# Shaping an antibody Fv against a MoaD/ThiS family protein

The starting design is an antibody Fv for which modelling finds no reliable placement on its target, a MoaD/ThiS family protein from Candidatus Verstraetearchaeota. Nothing here is measured at the bench: all structures and effects on binding are computed.

Target sequence: MRVKVSYLSILRDATGVKEEEIQLEEGSTVEDLIGFLIEKYGEKVRRLLTDSEIEQGIMITLDGVLLSKADMKNPISDGSEVLIGLPPFGG

Starting design: VH: DVKLQESGGGLVQPGGSLKLSCAASGFPVSRYIISWVRQTPEKRLEWVAYIRSGVPGTYYPDTVKGRFTISRDNAKNTLYLQMNSLKEDTAMYYCARLIFGIEIKGALDVWGAGTTVTVSS VL: DIQMTQSPSSLSASLGGKVTITCKASQDARDEVAWYQHKPGKGPRLLIHYASNLAPGIPSRFSGSGSGRDYSFSISNLEPEDIATYYCLQVYNGATFGGGTKLEIK

The predicted pose of the binder on its target:
């Protein structure tokens, strides 16, 4: 199944692209997608996408819905869109 | 039809306190990042608070940190901004929804009409 | 913190004409720039997001462009309803608005 992933903020810097299409096995979850990205991009992405960073800073949406830690086991559908980035803070 | 409506503005003395409300309809406040933005008398727009959905998380710029507190009542579908130790805080205060999704990749997409706070003698 | 320097602070134009407003970021804003229309008595209205994407329901006579530190916003075929103040917003590092541009139609 195909998943479109878009990157904002430091995730765009860590991956080097604004967005990409990723092929996953049918039945894959958001957690499986995160594992794939860590394997593909290595330490830069691993440090950003650990459970503690997801809970404290990194924002993930699946098909427009903002995900919590409990939502990481949610299944991804063919053609789904995932957005990953940081929420803004004052400046 | 999503909507935000601010209330609770008014005249307050320096050093005083005021609590603003932001009532939401058409979407649950628990699922979105909601912010407070103010427009100063000089017509500048300034972010003053954000609250995350899900996990605990409130965020403030240094200009208001320690004085302002954003909070949420999910049962009433309403956000609050508690403002203490008021000083150079005269402005029109807006609440706005930050959205990160398929159609909009990061912006304040829904705003209220605002409520005025005046800090004066 | 990223500062947004918006130019010009005011401008006048004729109906049916075109105007361009710019915002320069103090650092690379990674295209995470939005543009807003603000009229008295109302909340700001989102026009453009992610530098160049039209918000839902916004006419194509509004446009945005730019990358890095340099962002532009244009209105073509100006209509009387376009009388407003316009703001850029960056959301890459913090949330910082430009100083605004007051548009008048002569």
């Amino acid at each position: 199944m195909r998943v479109k992933v878009s990157y904002l903020s430091i995730l765009r810097d860590a991956t080097g692209v604004k967005e990409e299409e990723i092929q996953l096995e049918e039945g894959s979850t958001v957690e499986d997608l995160i594992g794939f990205l860590i394997e593909k991009y290595g330490e830069k992405v691993r440090r950003l996408l650990t459970d503690s960073e997801i809970e404290q800073g990194i924002m993930i949406t699946l098909d427009g819905v903002l995900l919590s830690k409990a939502d990481m086991k949610n299944p991804i559908s063919d053609g789904s869109e995932v957005l990953i980035g940081l929420p803004p803070f004052g400046g | 039809d999503v909507k935000l409506q601010e209330s609770g503005g008014g005249l307050v003395q320096p050093g005083g306190s005021l609590k603003l409300s932001c009532a939401a309809s058409g979407f649950p406040v628990s699922r979105y990042i909601i912010s407070w933005v103010r427009q100063t008398p000089e017509k500048r727009l300034e972010w003053v608070a954000y609250i995350r959905s899900g996990v605990p998380g409130t965020y403030y710029p240094d200009t208001v940190k320690g004085r302002f507190t954003i909070s949420r009542d999910n049962a009433k579908n309403t956000l609050y901004l508690q403002m203490n130790s008021l000083k150079e805080d005269t402005a029109m205060y807006y609440c706005a929804r930050l959205i990160f999704g398929i159609e909009i990749k990061g912006a304040l997409d829904v705003w209220g009409a605002g409520t005025t706070v005046t800090v004066s003698s | 913190d990223i500062q947004m320097t918006q130019s010009p602070s005011s401008l006048s134009a004729s109906l049916g004409g075109k105007v361009t407003i710019t915002c320069k970021a103090s650092q690379d804003a990674r295209d995470e720039v939005a543009w807003y229309q603000h009229k008295p008595g109302k909340g700001p209205r989102l026009l453009i997001h992610y530098a160049s994407n039209l918000a839902p329901g916004i006419p194509s006579r509004f446009s945005g462009s730019g990358s890095g530190r340099d962002y532009s916003f244009s209105i073509s075929n100006l209509e009387p309803e376009d009388i407003a103040t316009y703001y850029c917003l960056q959301v890459y590092n913090g949330a910082t608005f430009g100083g605004g541009t007051k548009l008048e139609i002569k």

The prefixes H: and L: mark the binder's heavy and light chains, each numbered sequentially rather than by an antibody scheme. Residues without a prefix belong to the target. Each variant is built on the best design so far, called the parent, and compared with it.

## 1. H:Arg52 to Pro and H:Phe100 to Ala

These residues lie in CDR-H2 and CDR-H3, and without a settled pose their contacts are unknown. Against the target, the two mutations make for a worse predicted binder.

The variant cannot be placed reliably either, so contacts offer no explanation. Proline may distort one loop while alanine strips hydrophobic surface from the other. The starting design remains the parent.

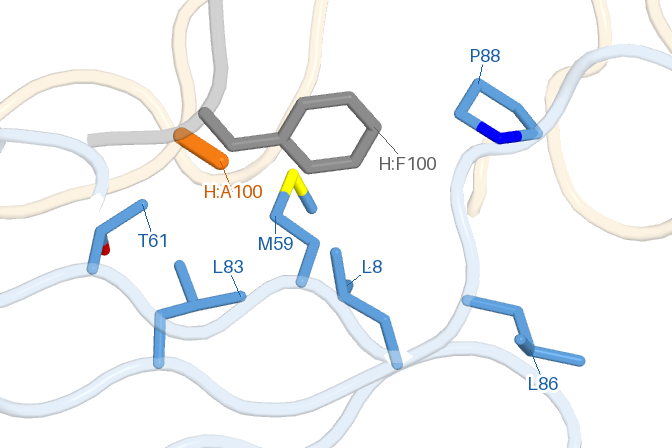
H:Phe100 to Ala is shown with target Leu8, Met59 and Pro88, with the old side chain gray, the new one orange and target residues blue. Each close-up shows one of several predicted models, with close polar atoms joined by dashes; a bond that most other predictions lack is treated as absent in the text.

## 2. H:Ile102 to Val and H:Glu103 to Arg

These CDR-H3 neighbours have no assignable contacts in the parent. In the model, the change seems to help, and the variant becomes the parent.

A defined pose emerges, with H:Val102 against target Lys4 and Glu81 and H:Arg103 in a salt bridge with Glu81. Reversing the charge plausibly turns repulsion into attraction, though the smaller valine could also contribute.

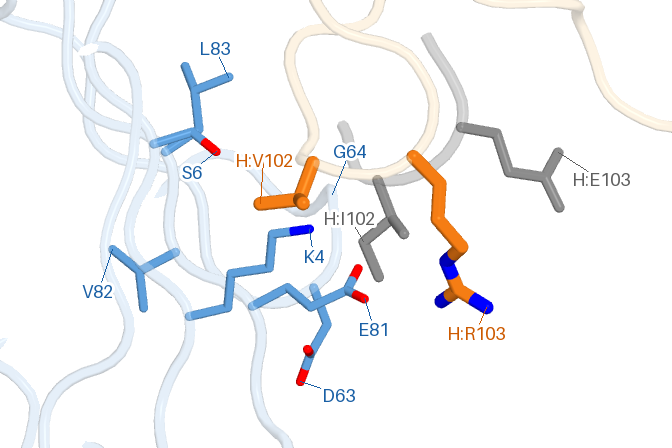
H:Ile102 to Val and H:Glu103 to Arg are shown with target Lys4, Asp63 and Glu81.

## 3. H:Arg103 to Pro and L:Gly94 to Thr

H:Arg103 pairs with target Glu81, while L:Gly94 in CDR-L3 shares a backbone hydrogen bond with Pro88. With these mutations engineered in, the target is expected to find the Fv a looser partner.

Proline makes no lasting contact, and threonine only grazes Pro88 and Phe89. H:Val102 gains contact with Asp63, but H:Arg31 loses Val65 and Leu66, and H:Arg52 loses Gly57. Either mutation may unsettle the wider interface, and neither is kept.

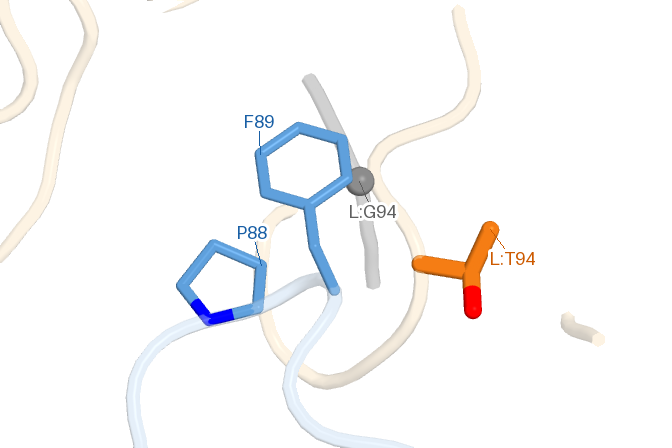
L:Gly94 to Thr is shown with target Pro88 and Phe89.

## 4. L:Arg30 to Asp

In CDR-L1, L:Arg30 forms a salt bridge with target Asp13 and a backbone hydrogen bond to Arg12. Next to the parent, this variant is predicted to bind far worse.

It has no dependable pose. An acid facing Asp13 probably replaces attraction with repulsion, and the arginine stays.

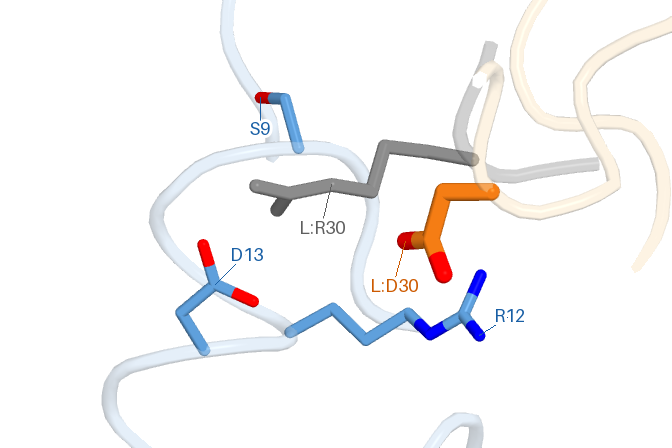
L:Arg30 to Asp is laid onto the parent's pose beside target Ser9, Arg12 and Asp13.

## 5. L:Asp31 to Glu and L:Tyr92 to His

L:Asp31 in CDR-L1 forms a salt bridge with target Lys18, and L:Tyr92 in CDR-L3 rests on Ser9. On this prediction, the pair would make binding stronger, and both mutations are carried forward.

L:Glu31 now pairs with Arg12 as well as Lys18, while L:His92 still meets Ser9. Glutamate's longer reach is a plausible cause, although the two mutations are not tested separately.

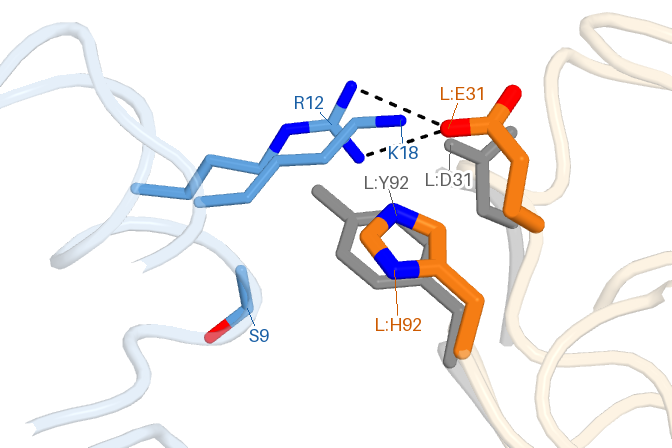
L:Asp31 to Glu and L:Tyr92 to His are shown with target Ser9, Arg12 and Lys18.

## 6. H:Tyr50 to His and H:Arg52 to Lys

In CDR-H2, H:Tyr50 lies against target Phe89 and hydrogen-bonds to its backbone, while H:Arg52 bonds to the backbone of Gly57. Against the target, these mutations make for an essentially unchanged binder in the model.

Both hydrogen bonds disappear, but histidine still touches Phe89 and lysine meets Leu66. H:Ile33 and H:Leu98 replace H:Trp47 against Phe89, and H:Arg103 settles against Glu81. New packing may offset the lost bonds. The parent is retained.

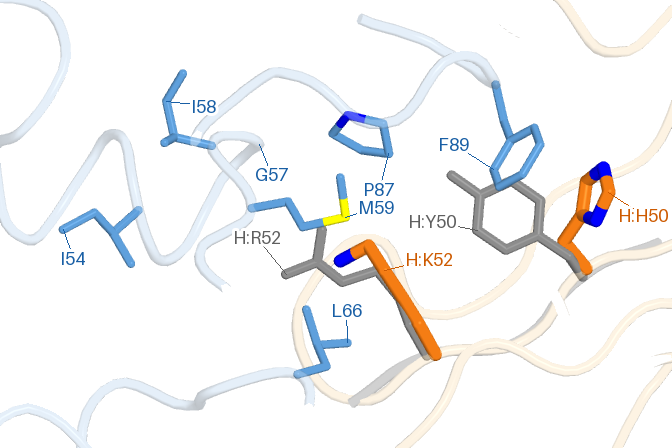
H:Tyr50 to His and H:Arg52 to Lys are shown with target Gly57, Leu66 and Phe89.

## 7. H:Ser53 to Thr

H:Ser53 in CDR-H2 only brushes target Leu66. The change seems to help predicted binding, and it enters the parent.

Threonine sits firmly against Leu66. Its extra methyl group likely supplies the nonpolar surface that serine lacks beside a leucine.

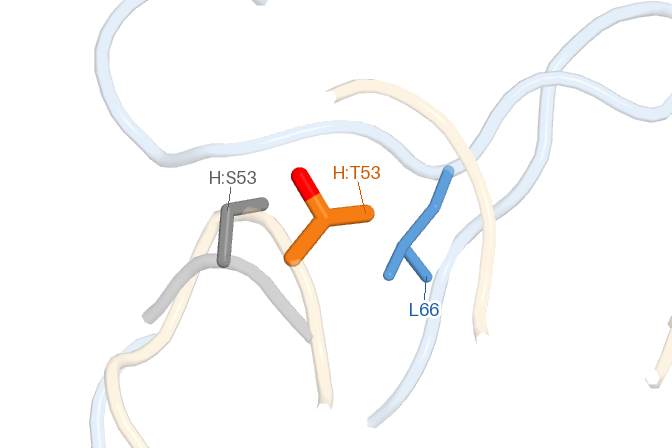
H:Ser53 to Thr is shown with target Leu66.

## 8. L:Tyr50 to Phe

L:Tyr50 in CDR-L2 leans on target Leu8 and hydrogen-bonds to Arg12. If phenylalanine is engineered in, the target is predicted to find the Fv a much looser partner.

The new ring makes only glancing contact with Leu8, Arg12 and Lys18. The missing hydroxyl cannot bond to Arg12, and that bond may also help position the ring. Tyrosine is retained.

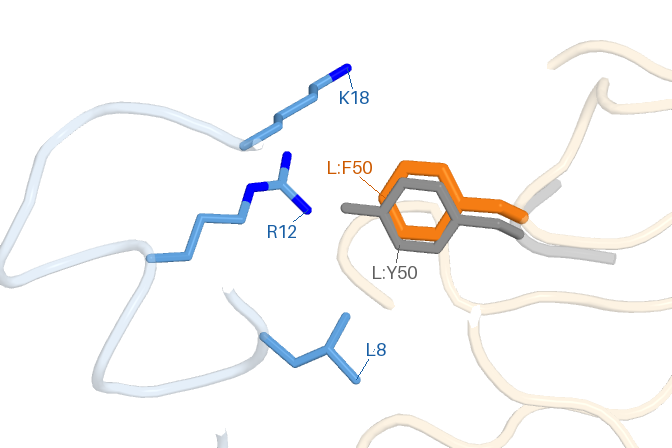
L:Tyr50 to Phe is shown with target Leu8, Arg12 and Lys18.

## 9. L:Arg30 to Tyr

L:Arg30 keeps its salt bridge with target Asp13 and its backbone bond to Arg12, but also lies near Arg12's positive charge. Next to the parent, the tyrosine variant binds far worse in the model.

No reliable pose remains. The Asp13 bridge appears to be worth more than any relief from repulsion, and the parent stands.

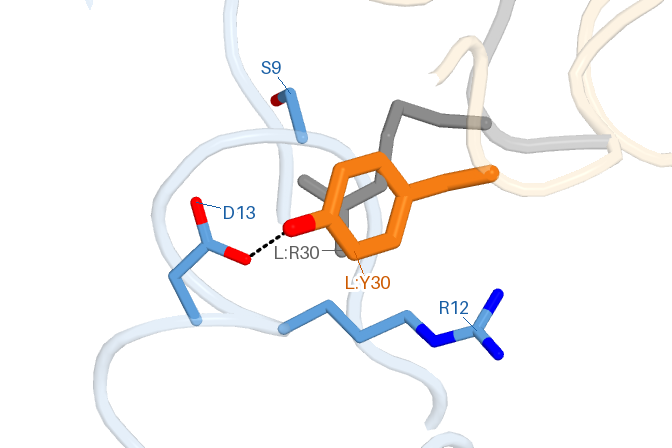
L:Arg30 to Tyr is shown with target Ser9, Arg12 and Asp13.

## 10. H:Ile33 to Val

H:Ile33 in CDR-H1 has only marginal contact with target Leu66. On this prediction, valine would make binding much weaker.

The variant cannot be placed with confidence. So faint a contact does not explain so large a loss from removing one carbon. Isoleucine stays.

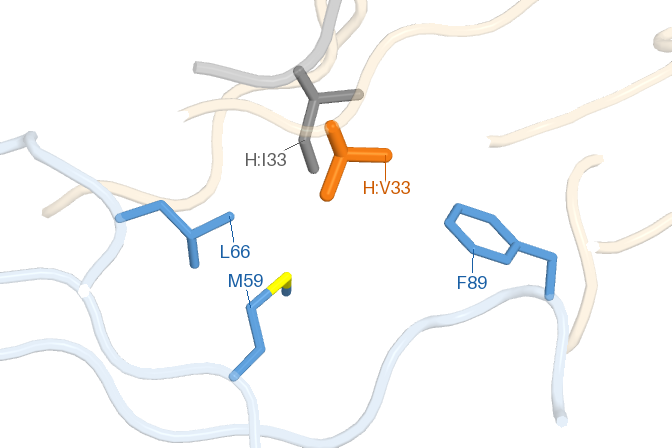
H:Ile33 to Val is shown with target Met59, Leu66 and Phe89.

## 11. H:Tyr32 to Arg and H:Val102 to Ile

H:Tyr32 in CDR-H1 skims target Gly64 and Val65, while H:Val102 sits against Lys4 and Glu81. Against the target, these mutations make for a far worse predicted binder.

The pose becomes uncertain. Arginine may be poorly suited to nonpolar Val65, or the restored isoleucine may crowd CDR-H3. Both are discarded.

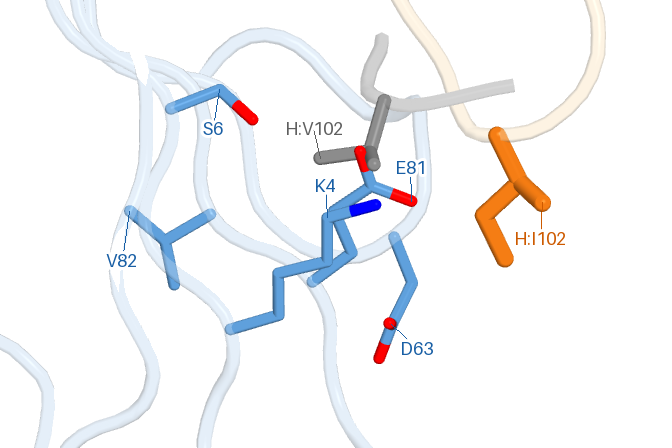
H:Val102 to Ile is shown with target Lys4, Asp63 and Glu81.

## 12. H:Arg31 to Lys, H:Tyr32 to His and H:Gly54 to Glu

H:Arg31 in CDR-H1 touches target Val65, shares a backbone hydrogen bond with Leu66 and forms a salt bridge with Asp71. H:Tyr32 skims Gly64 and Val65, and H:Gly54 in CDR-H2 has no consistent contact. In the model, the triple change seems to help, giving a new parent.

Lysine preserves the arginine's interactions, histidine settles onto Val65 and glutamate reaches Leu66, while L:His92 loses Ser9. Closer packing along this target strand may explain the gain, but no single mutation can be credited.

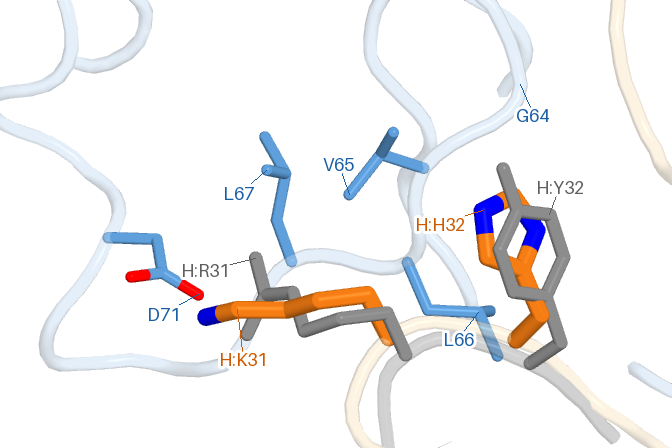
H:Arg31 to Lys and H:Tyr32 to His are shown with target Val65, Leu66 and Asp71.

## 13. L:Arg30 to Gly and L:Tyr50 to Phe

L:Arg30 pairs with target Asp13 close to Arg12, while L:Tyr50 touches Leu8 and bonds to Arg12. With both mutations engineered in, the target is expected to find the Fv a far looser partner.

Glycine makes a backbone bond to Arg12 and phenylalanine keeps Leu8, but the Fv shifts. H:Tyr50 gains Pro87 and H:Arg52 bonds to the backbones of Gln56 and Ile58, while H:Lys31 loses Val65 and Leu66 and H:Tyr59 loses Gly90. The original polar side chains probably hold the Fv in register, and both stay.

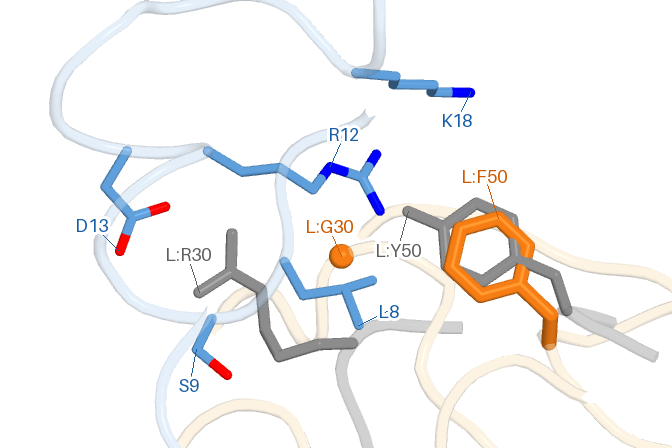
L:Arg30 to Gly and L:Tyr50 to Phe are shown with target Leu8, Arg12 and Asp13.

## 14. H:Gly101 to Ser

H:Gly101 in CDR-H3 lightly touches target Thr61, Gly64 and Leu83. Next to the parent, the serine variant is predicted to bind better, and it takes the parent's place.

Serine touches the same residues just as lightly, while H:Phe100 loses Leu83 and L:Glu32 loses Leu8. These contacts do not account for the gain. Replacing a flexible glycine may steady the loop.

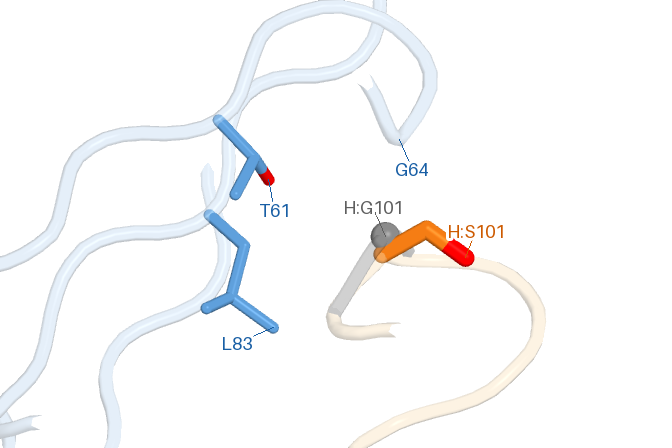
H:Gly101 to Ser is shown with target Thr61, Gly64 and Leu83.

## 15. H:Thr53 to Tyr and L:Arg30 to Leu

H:Thr53 rests on target Leu66, and L:Arg30 bridges to Asp13 beside Arg12. On this prediction, the pair would make binding far weaker.

Tyrosine keeps Leu66 and bonds to the backbone of Leu67. Leucine, L:Glu32 and L:His92 all engage Ser9, while H:His32 loses Val65. The added contacts apparently cannot replace the Asp13 bridge, though the bulky tyrosine may share the blame. Neither mutation is kept.

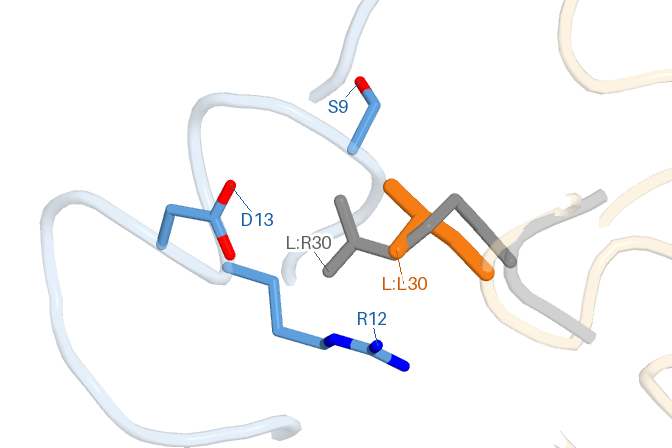
L:Arg30 to Leu is shown with target Ser9, Arg12 and Asp13.

## 16. H:Tyr50 to Lys and H:Ser101 to Trp

H:Tyr50 lies against target Phe89, and H:Ser101 grazes Thr61, Gly64 and Leu83. Against the target, these mutations make for a much worse binder in the model.

No trustworthy pose is found. Lysine may be a poor substitute for a ring beside Phe89, and tryptophan may not fit where glycine and serine do. The parent is unchanged.

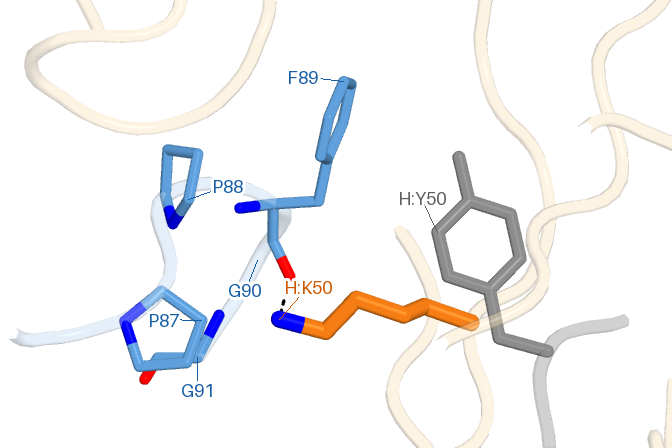
H:Tyr50 to Lys is shown with target Pro88, Phe89 and Gly90.

## The resulting design and what the target favors

Variant 14 is the best overall and is predicted to bind far better than the start, with a confidently modelled interface. Its new residues are H:Lys31, H:His32, H:Thr53, H:Glu54, H:Ser101, H:Val102, H:Arg103, L:Glu31 and L:His92.

Final design: VH: DVKLQESGGGLVQPGGSLKLSCAASGFPVSKHIISWVRQTPEKRLEWVAYIRTEVPGTYYPDTVKGRFTISRDNAKNTLYLQMNSLKEDTAMYYCARLIFSVRIKGALDVWGAGTTVTVSS VL: DIQMTQSPSSLSASLGGKVTITCKASQDAREEVAWYQHKPGKGPRLLIHYASNLAPGIPSRFSGSGSGRDYSFSISNLEPEDIATYYCLQVHNGATFGGGTKLEIK

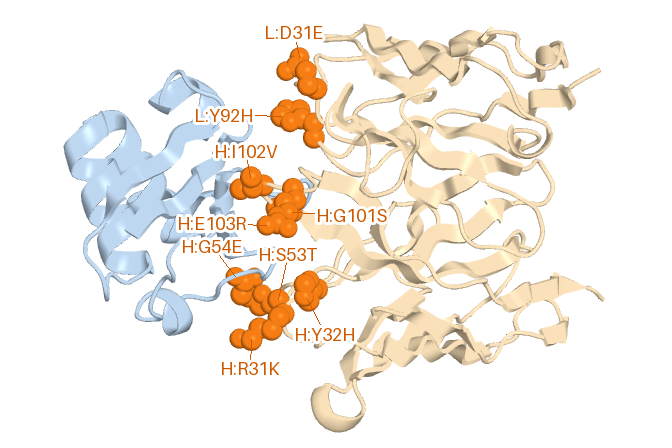
The final complex shows the target in pale blue, the binder in pale orange and side chains that differ from the start as orange spheres.

The predictions favor matched charges: L:Arg30 with target Asp13, L:Glu31 with Arg12, H:Arg103 with Glu81, H:Lys31 with Asp71 and H:Lys105 with Glu19. They also favor tyrosine at L:50, which offers a ring to Leu8 and a hydroxyl to Arg12.

Elsewhere, the modelled interface relies on close packing. H:His32, H:Ile33 and H:Thr53 cover target Val65 and Leu66. The aromatic H:Trp47, H:Tyr50 and H:Tyr59 gather around Phe89, while H:Phe100 spans Leu8, Met59 and Pro88. Compact side chains appear to suit H:101 and H:102, and L:Gly94 supplies a backbone bond to Pro88.

The clearest changes to avoid, each predicted to be very costly alone, are removing the positive charge at L:30, removing the hydroxyl at L:50 and shortening H:Ile33. Proline at H:52 or H:103, lysine at H:50 and tryptophan at H:101 also look unfavorable, though each appears only alongside another mutation.